# A nanobody interface with a bacterial antibiotic biosynthesis monooxygenase

The starting design was a 124-residue nanobody, modelled with its CDR3 loop lying across helices and an adjoining loop of a bacterial antibiotic biosynthesis monooxygenase. All structures and binding outcomes here were estimated by computation, and none was measured.

Target sequence: MIERQWKGTAHLSEADRYVAHLLEETFPQLKKIPGFSKATILRRETPAGVEFQVVTVWESLEAVKKFAGEGYDEAVVPEVVREMMVDYDETVVHYEIVREVHHA

Starting nanobody, numbered sequentially rather than by an antibody scheme: QVQLQESGGGLVQAGGSLKLSCTASGLNSNFNYLGWFRQIARKKREFVASISWDGSETNYLDSVKGRFIISRDDAKNTLYLQMNSLKPEDTAVYYCAALRGNLDPARAHFYNYWGQGTQVTVSS

Here is the predicted structure of the unmutated complex.
Amino acid sequence: MIERQWKGTAHLSEADRYVAHLLEETFPQLKKIPGFSKATILRRETPAGVEFQVVTVWESLEAVKKFAGEGYDEAVVPEVVREMMVDYDETVVHYEIVREVHHA
Amino acid sequence: QVQLQESGGGLVQAGGSLKLSCTASGLNSNFNYLGWFRQIARKKREFVASISWDGSETNYLDSVKGRFIISRDDAKNTLYLQMNSLKPEDTAVYYCAALRGNLDPARAHFYNYWGQGTQVTVSS
């Protein structure tokens, strides 16, 4: 299992619009890709705006490549999303999920 | 830096043909799709056609199927749209665009880079 992480800071006025874009546009498309597992949207307020961390989980790196190609470490940031952001990562980080512990 | 520039627009009579070009810099095989969109004043950009990077997949708006042909020339870094049997309702500003990621190429909201547009006017 691979966890893919991207971070961006949205303008305060654009934060809700960004969440809507992810839920209504981006994530429905990811669900169609074999090996996509889940997505989590994390947010916190900062002096610069609303910082988001978008976390997606995939069965393998090969599944990530079905979405992002061989350049999978490069961020996939549409123009409309760039317009919502004060700042954002141009790269993404991938981790191997070693263990998950759940409470019943 | 990705830069896209359209050319080849103009005035043409109904039933005529026009070939649009989009010269590109900074593109590579990490882009899954290249596409053409069009915009009529005060409306959303409408999907026209898309082509995968290797040329193996093409998609078309239903109303342009059989009339428009999307192609690319990798050696010239150029995307083309051959528009045949033009109708007055094809009048629009035409944009080329590049999509990174395996996302629906018919959705303008997924495209990362856009050209400035070229006007196509079809007179009756």
């Amino acid at each position: 299992m691979i966890e893919r992480q991207w971070k961006g800071t949205a303008h305060l006025s654009e934060a809700d619009r960004y969440v809507a874009h992810l839920l209504e546009e981006t994530f429905p498309q990811l669900k169609k890709i074999p090996g996509f597992s889940k997505a989590t949207i994390l947010r916190r307020e900062t002096p610069a705006g609303v910082e988001f961390q978008v976390v997606t989980v995939w069965e393998s790196l090969e599944a990530v490549k079905k979405f992002a190609g061989e350049g999978y470490d490069e961020a996939v940031v549409p123009e409309v999303v760039r317009e919502m952001m004060v700042d954002y990562d141009e790269t993404v980080v991938h981790y191997e999920i070693v263990r998950e512990v759940h409470h019943a | 830096q990705v830069q896209l520039q359209e050319s080849g627009g103009g005035l043409v009579q109904a039933g005529g043909s026009l070939k649009l070009s989009c010269t590109a810099s900074g593109l590579n095989s990490n882009f899954n799709y290249l596409g053409w969109f069009r915009q009529i004043a005060r409306k959303k950009r409408e999907f026209v056609a898309s082509i995968s990077w290797d040329g193996s997949e093409t998609n078309y708006l239903d109303s342009v199927k059989g009339r428009f042909i999307i192609s690319r020339d990798d050696a010239k870094n150029t995307l083309y749209l051959q528009m045949n049997s033009l109708k007055p309702e094809d009048t629009a500003v035409y944009y080329c665009a590049a999509l990174r990621g395996n996302l629906d190429p018919a959705r303008a909201h997924f495209y990362n880079y856009w050209g400035q547009g070229t006007q196509v006017t079809v007179s009756s």

In CDR3, Arg100 and Arg107 formed salt bridges with target Glu74 and Glu25, respectively. Leu103 packed against target Gln29 and Phe67, and Phe110 against Glu25, Thr26 and Gln29. Hydrogen bonds joined binder Asn102 to Lys66 and Phe67, Asp104 to Gln29, Tyr111 to Glu79, and Asn112 to Val77 and Arg82. Outside CDR3, Asn30 in CDR1 reached the target's Gly71 backbone, and framework Trp114 lay against Glu79.

## The CDR3 flanks facing Glu74 and Glu79

In trial 1, R100N was predicted to bind much more weakly than the starting design. Binder Arg100 had packed against target Glu74 and paired with its charge. Asparagine is shorter and neutral, and probably could not do the same. The variant had no reliable pose, so its contacts were unknown.

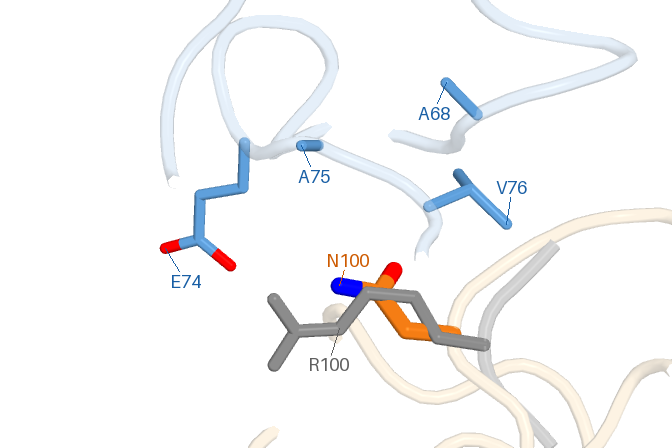
R100N near target Ala68, Glu74, Ala75 and Val76, with the old side chain gray, the new one orange and target residues blue. The close-ups each come from a single predicted structure, whose polar contacts are dashed; the text counts only contacts that most of the models share.

Trial 2 combined N32V in CDR1 with F110M and Y111I, and the modelled interaction became far weaker. Binder Asn32 had only grazed target Phe67, whereas Phe110 had covered part of a helix and Tyr111 had bonded to Glu79. With no dependable pose, the loss could not be assigned to any one edit.

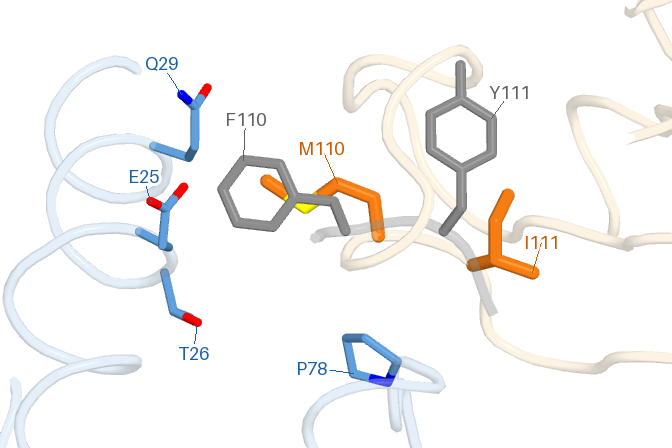
F110M and Y111I beside target Glu25, Thr26, Gln29 and Pro78.

Y111Q alone, in trial 3, gave a much poorer predicted binder that could not be placed with confidence. Tyr111's hydrogen bond to target Glu79 ran between backbones, and glutamine could in principle have kept it. The contacts therefore did not explain the result.

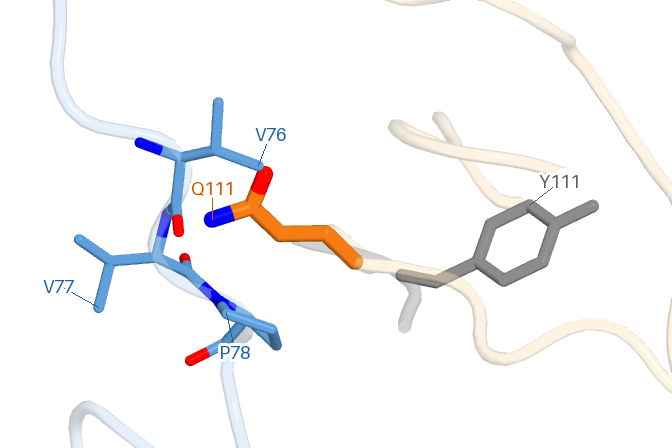
Y111Q laid onto the earlier design's pose, near target Val77 and Pro78 as well as Val76.

Trial 4 tested R100I, which was also predicted to bind far more weakly and left the pose uncertain. Isoleucine offers a nonpolar surface but no charge for target Glu74. Together with the asparagine result, this suggested that the site suited arginine's reach and charged tip.

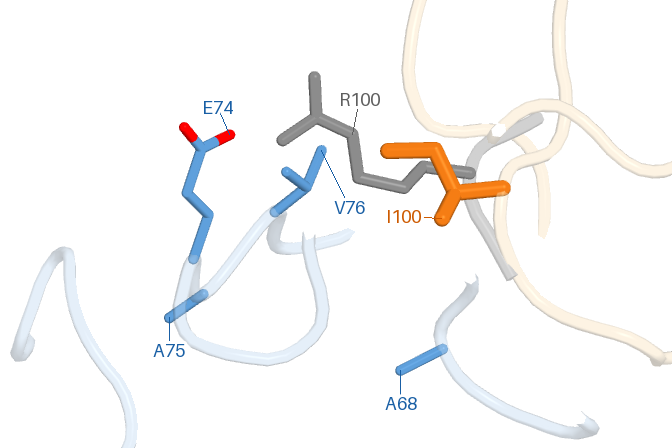
R100I beside target Ala68, Glu74, Ala75 and Val76.

## The middle of CDR3, near Gln29 and Phe67

With L103G, A106L and H109I in trial 5, the modelled interaction weakened sharply and no clear pose emerged. Glycine removed the side chain that had packed on target Gln29 and Phe67. Binder Ala106 had made no steady contact, and His109 had only brushed His21, Glu25, Pro78 and Val80. Lost packing was a plausible cause, but the edits were not separated.

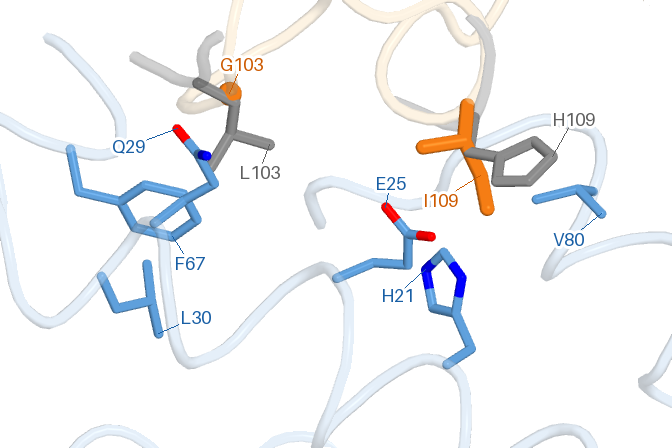
H109I and L103G laid onto the earlier design's pose, among target His21, Glu25, Gln29, Leu30, Phe67 and Val80.

D104H, in trial 6, left predicted binding about the same and was not kept. Histidine preserved the backbone hydrogen bond that aspartate had made with target Gln29, which may explain why the side chain mattered little.

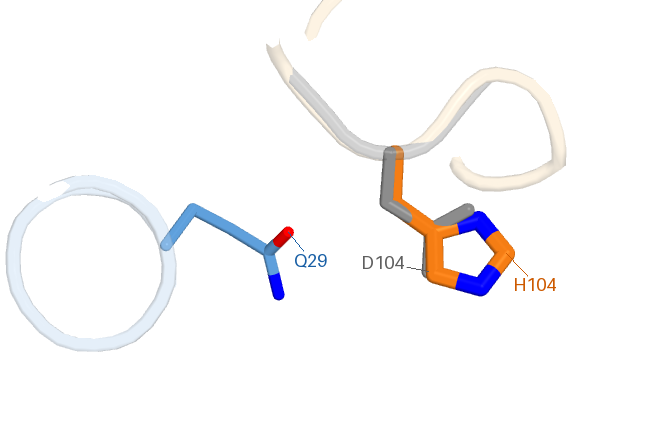
D104H next to target Gln29.

Trial 7 brought together G101Y, N102A and F110Y, with essentially no change in the modelled interaction. Where binder Gly101 had scarcely met the target, tyrosine packed on Phe67, Ala68 and Val76 and bonded to the backbones of Glu74 and Val76. Ala102 kept its contacts with Phe67 but lost the bond to Lys66. Tyr110 bonded to the Glu25 backbone and no longer packed on Thr26.

Elsewhere, binder Arg45 gained a salt bridge with Glu79, Arg100 traded its Glu74 salt bridge for a bond to the Ala68 backbone, and Asn30 released Gly71. Gains and losses may have cancelled, and the starting design remained the best design so far.

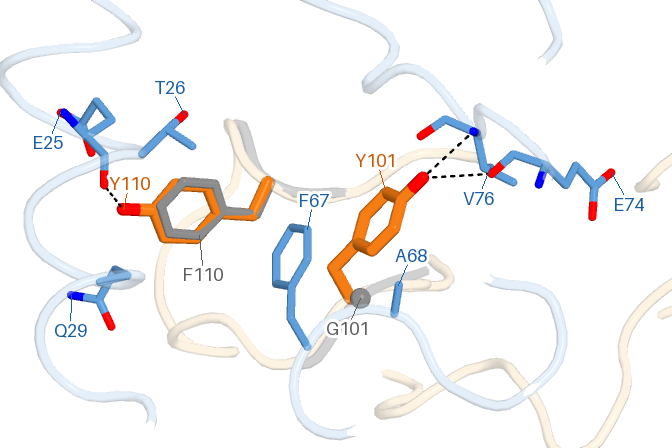
F110Y and G101Y with target Glu25, Thr26, Gln29, Phe67, Ala68, Glu74 and Val76.

## Position 111 and the backbone of Glu79

In trial 8, Y111K produced a far poorer predicted binder with no trustworthy pose. Lysine might seem a natural partner for target Glu79, but tyrosine had met that residue through the backbone, so a positive side chain had no assured role.

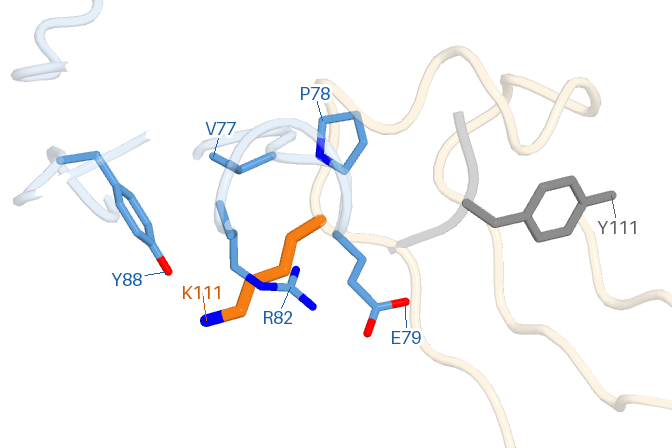
Y111K laid onto the earlier design's pose, near target Val77, Pro78, Glu79, Arg82 and Tyr88.

Y111P, in trial 9, was predicted to bind much more weakly, again without a settled pose. Proline lacks an amide hydrogen and restricts the backbone, which could disturb pairing with target Glu79. That would not, however, account for glutamine and lysine.

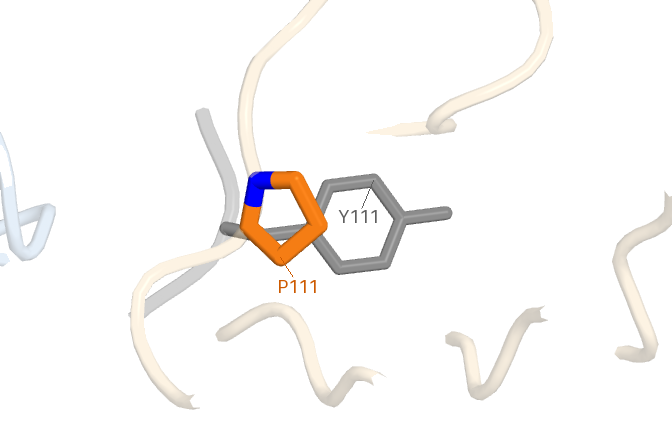
Y111P laid onto the earlier design's pose, with no target residue close enough to draw.

The modelled interaction was likewise far weaker with Y111S in trial 10, and the pose was unresolved. Serine retains a hydroxyl but has neither tyrosine's ring nor its reach. The pattern suggested that binder Tyr111 might help shape CDR3, a role its target contacts would not reveal.

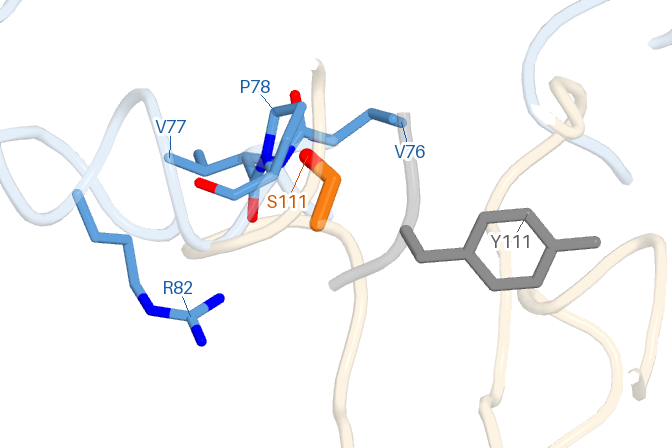
Y111S laid onto the earlier design's pose, near target Val76, Val77, Pro78 and Arg82.

## Between the Glu25 helix and Pro78 to Arg82

Trial 11 made F110Y alone, which was predicted to bind much more tightly and became the best design so far. Phenylalanine had simply packed on target Glu25, Thr26 and Gln29. Tyrosine hydrogen-bonded to Glu25 and Gln29, packed on Gln29, Pro78 and Val80, and took over the backbone pairing with Glu79 from binder Tyr111.

Binder His109 now bonded to Glu25 and the Val80 backbone, while Leu103 shifted from Phe67 to Pro78. The added hydroxyl apparently favored a different seating of the loop, one not seen with the accompanying edits of trial 7.

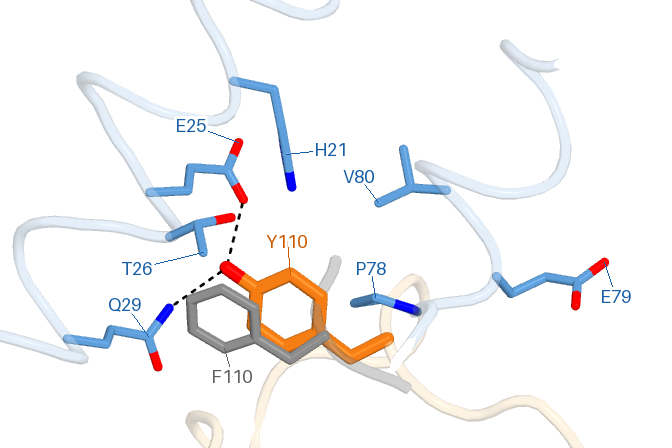
F110Y among target His21, Glu25, Thr26, Gln29, Pro78, Glu79 and Val80.

Adding H109V to that design in trial 12 made it a much poorer predicted binder. Valine merely packed on target Glu25, giving up histidine's hydrogen bonds to Glu25 and Val80. Binder Tyr110 also lost its bond to Gln29 and its packing on Pro78, suggesting that histidine had supported this seating.

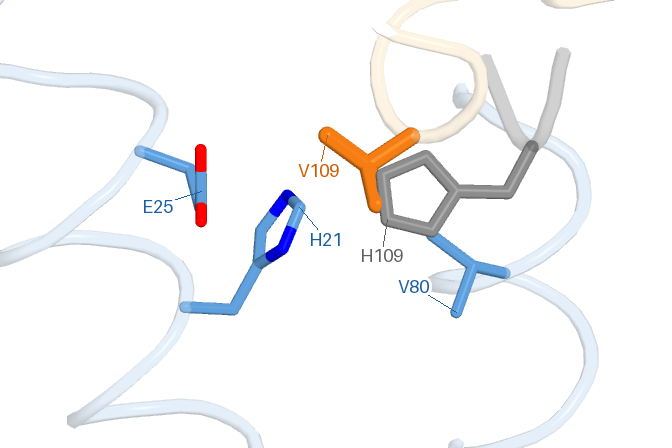
H109V near target His21, Glu25 and Val80.

In trial 13, N112S greatly weakened the modelled interaction. Asparagine had bonded to the target's Val77 backbone, whereas the shorter serine bonded to Arg82 through its own backbone. Binder His109 lost its bonds to Glu25 and Val80, and Leu103 returned to Phe67. In this background, asparagine seemed to help hold the arrangement around Tyr110.

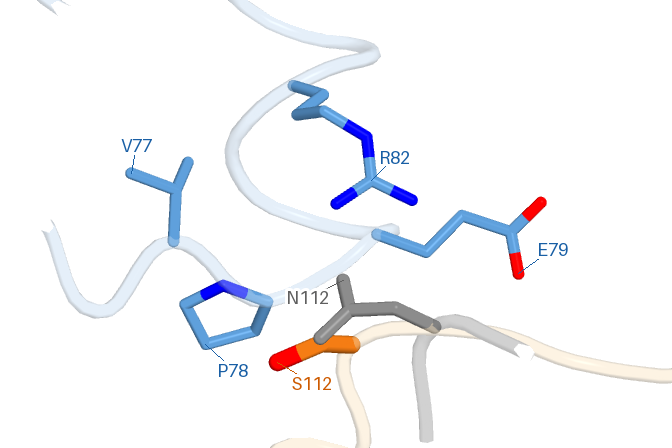
N112S beside target Val77, Pro78, Glu79 and Arg82.

## Packing around Gln29 and contacts along the CDR3 base

L103Y, in trial 14, was predicted to bind far more weakly than the F110Y design and yielded no credible pose. Binder Leu103 and Tyr110 had both packed on target Gln29 and Pro78, so another large ring may have crowded that space.

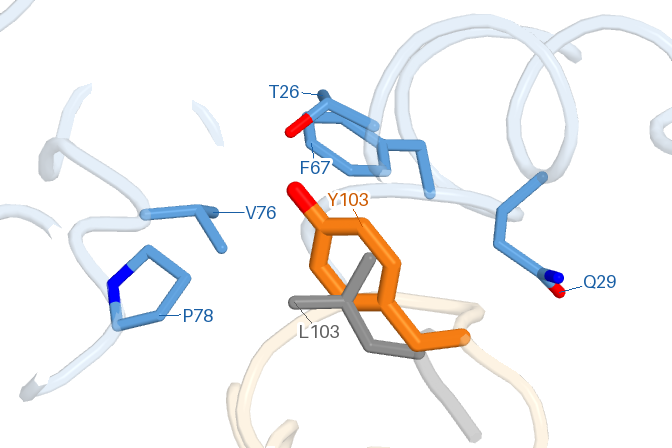
L103Y with target Thr26, Gln29, Phe67, Val76 and Pro78.

Trial 15 joined L103Y with H109M and Y110L, giving a better predicted binder that became the best design so far. Binder Tyr103 packed on target Gln29, Leu30 and Phe67. Met109 packed on Glu25 and Val80, and Leu110 on Glu25 and Gln29, both giving up their predecessors' hydrogen bonds. Binder Tyr111 recovered its pairing with Glu79, and Arg100 gained contacts with Gly71 and Val76.

The contrast with trial 14 showed that Tyr103 depended on its neighbors. The smaller Leu110 may have made room for it, although the contributions of positions 109 and 110 were not separated.

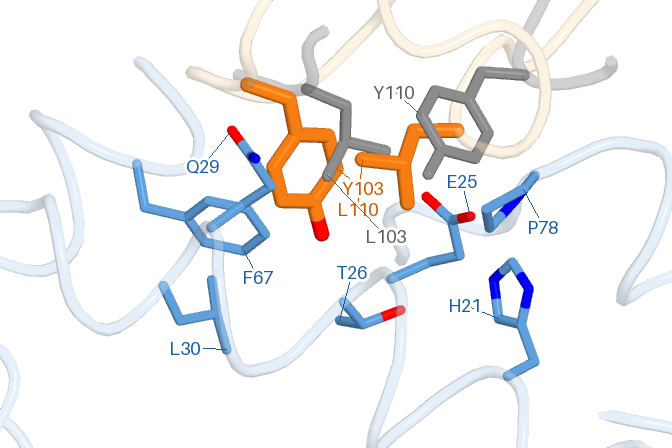
Y110L and L103Y among target His21, Glu25, Thr26, Gln29, Leu30, Phe67 and Pro78.

With Y111F in trial 16, the modelled interaction became much weaker and the pose could not be established. Phenylalanine lacks only tyrosine's hydroxyl, so a ring alone appeared insufficient here. The backbone contact with target Glu79 did not explain why.

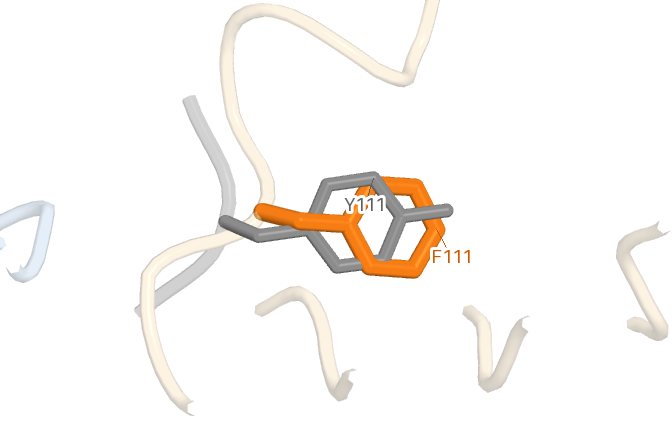
Y111F laid onto the earlier design's pose, with no target residue near enough to draw.

Trial 17 applied N112S to the trial 15 design, and this variant was predicted to bind more tightly and was kept. Serine dropped the bond to target Val77 and retained the backbone bond to Arg82. Binder Tyr103 gained packing on Val76, while Arg100 stopped packing on Glu74 but kept the salt bridge. Unlike in trial 13, there was no His109 and Tyr110 network to disrupt, which may explain the reversal.

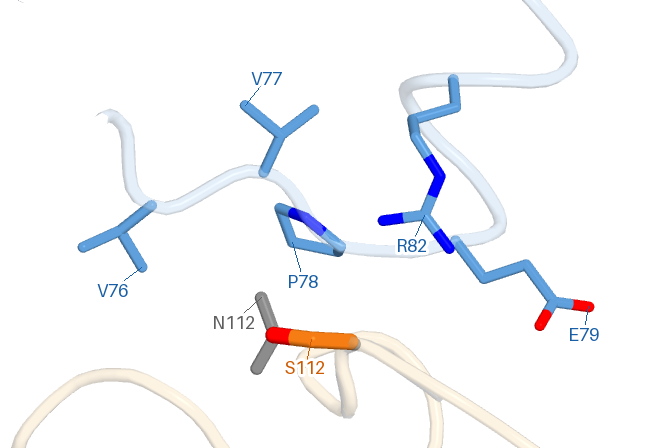
N112S with target Val76, Val77, Pro78, Glu79 and Arg82.

## What the target asks of a binder

The best design overall came from trial 17 and differed from the start by L103Y, H109M, F110L and N112S. It had a confidently modelled interface and was predicted to bind much more tightly than the starting nanobody.

Final sequence: QVQLQESGGGLVQAGGSLKLSCTASGLNSNFNYLGWFRQIARKKREFVASISWDGSETNYLDSVKGRFIISRDDAKNTLYLQMNSLKPEDTAVYYCAALRGNYDPARAMLYSYWGQGTQVTVSS

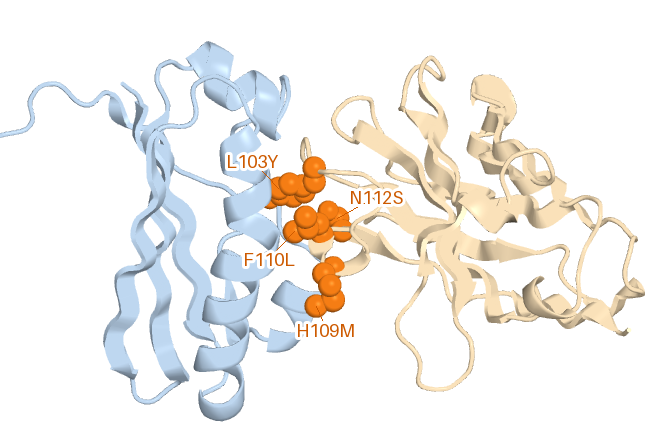
The final complex, with the target pale blue, the binder pale orange and side chains that differ from the start as orange spheres.

The predictions favored arginine at binder position 100, reaching target Glu74 and nearby backbone, and tyrosine at 111, where every replacement fared badly. Arg107's salt bridge with Glu25 and Trp114's contact with Glu79 persisted, though neither position was tested. Position 104 worked through its backbone and accepted histidine.

Positions 103, 109, 110 and 112 were best chosen as a set. One favored arrangement combined Leu103 and Asn112 with hydrogen-bonding His109 and Tyr110. The stronger predicted arrangement put Tyr103 against target Gln29, Phe67 and Val76, nonpolar Met109 and Leu110 against the Glu25 helix, and a small serine at 112. The predictions argued against replacing Arg100 with a shorter neutral residue, altering Tyr111, or moving Tyr103 or Ser112 singly into the His109 and Tyr110 arrangement.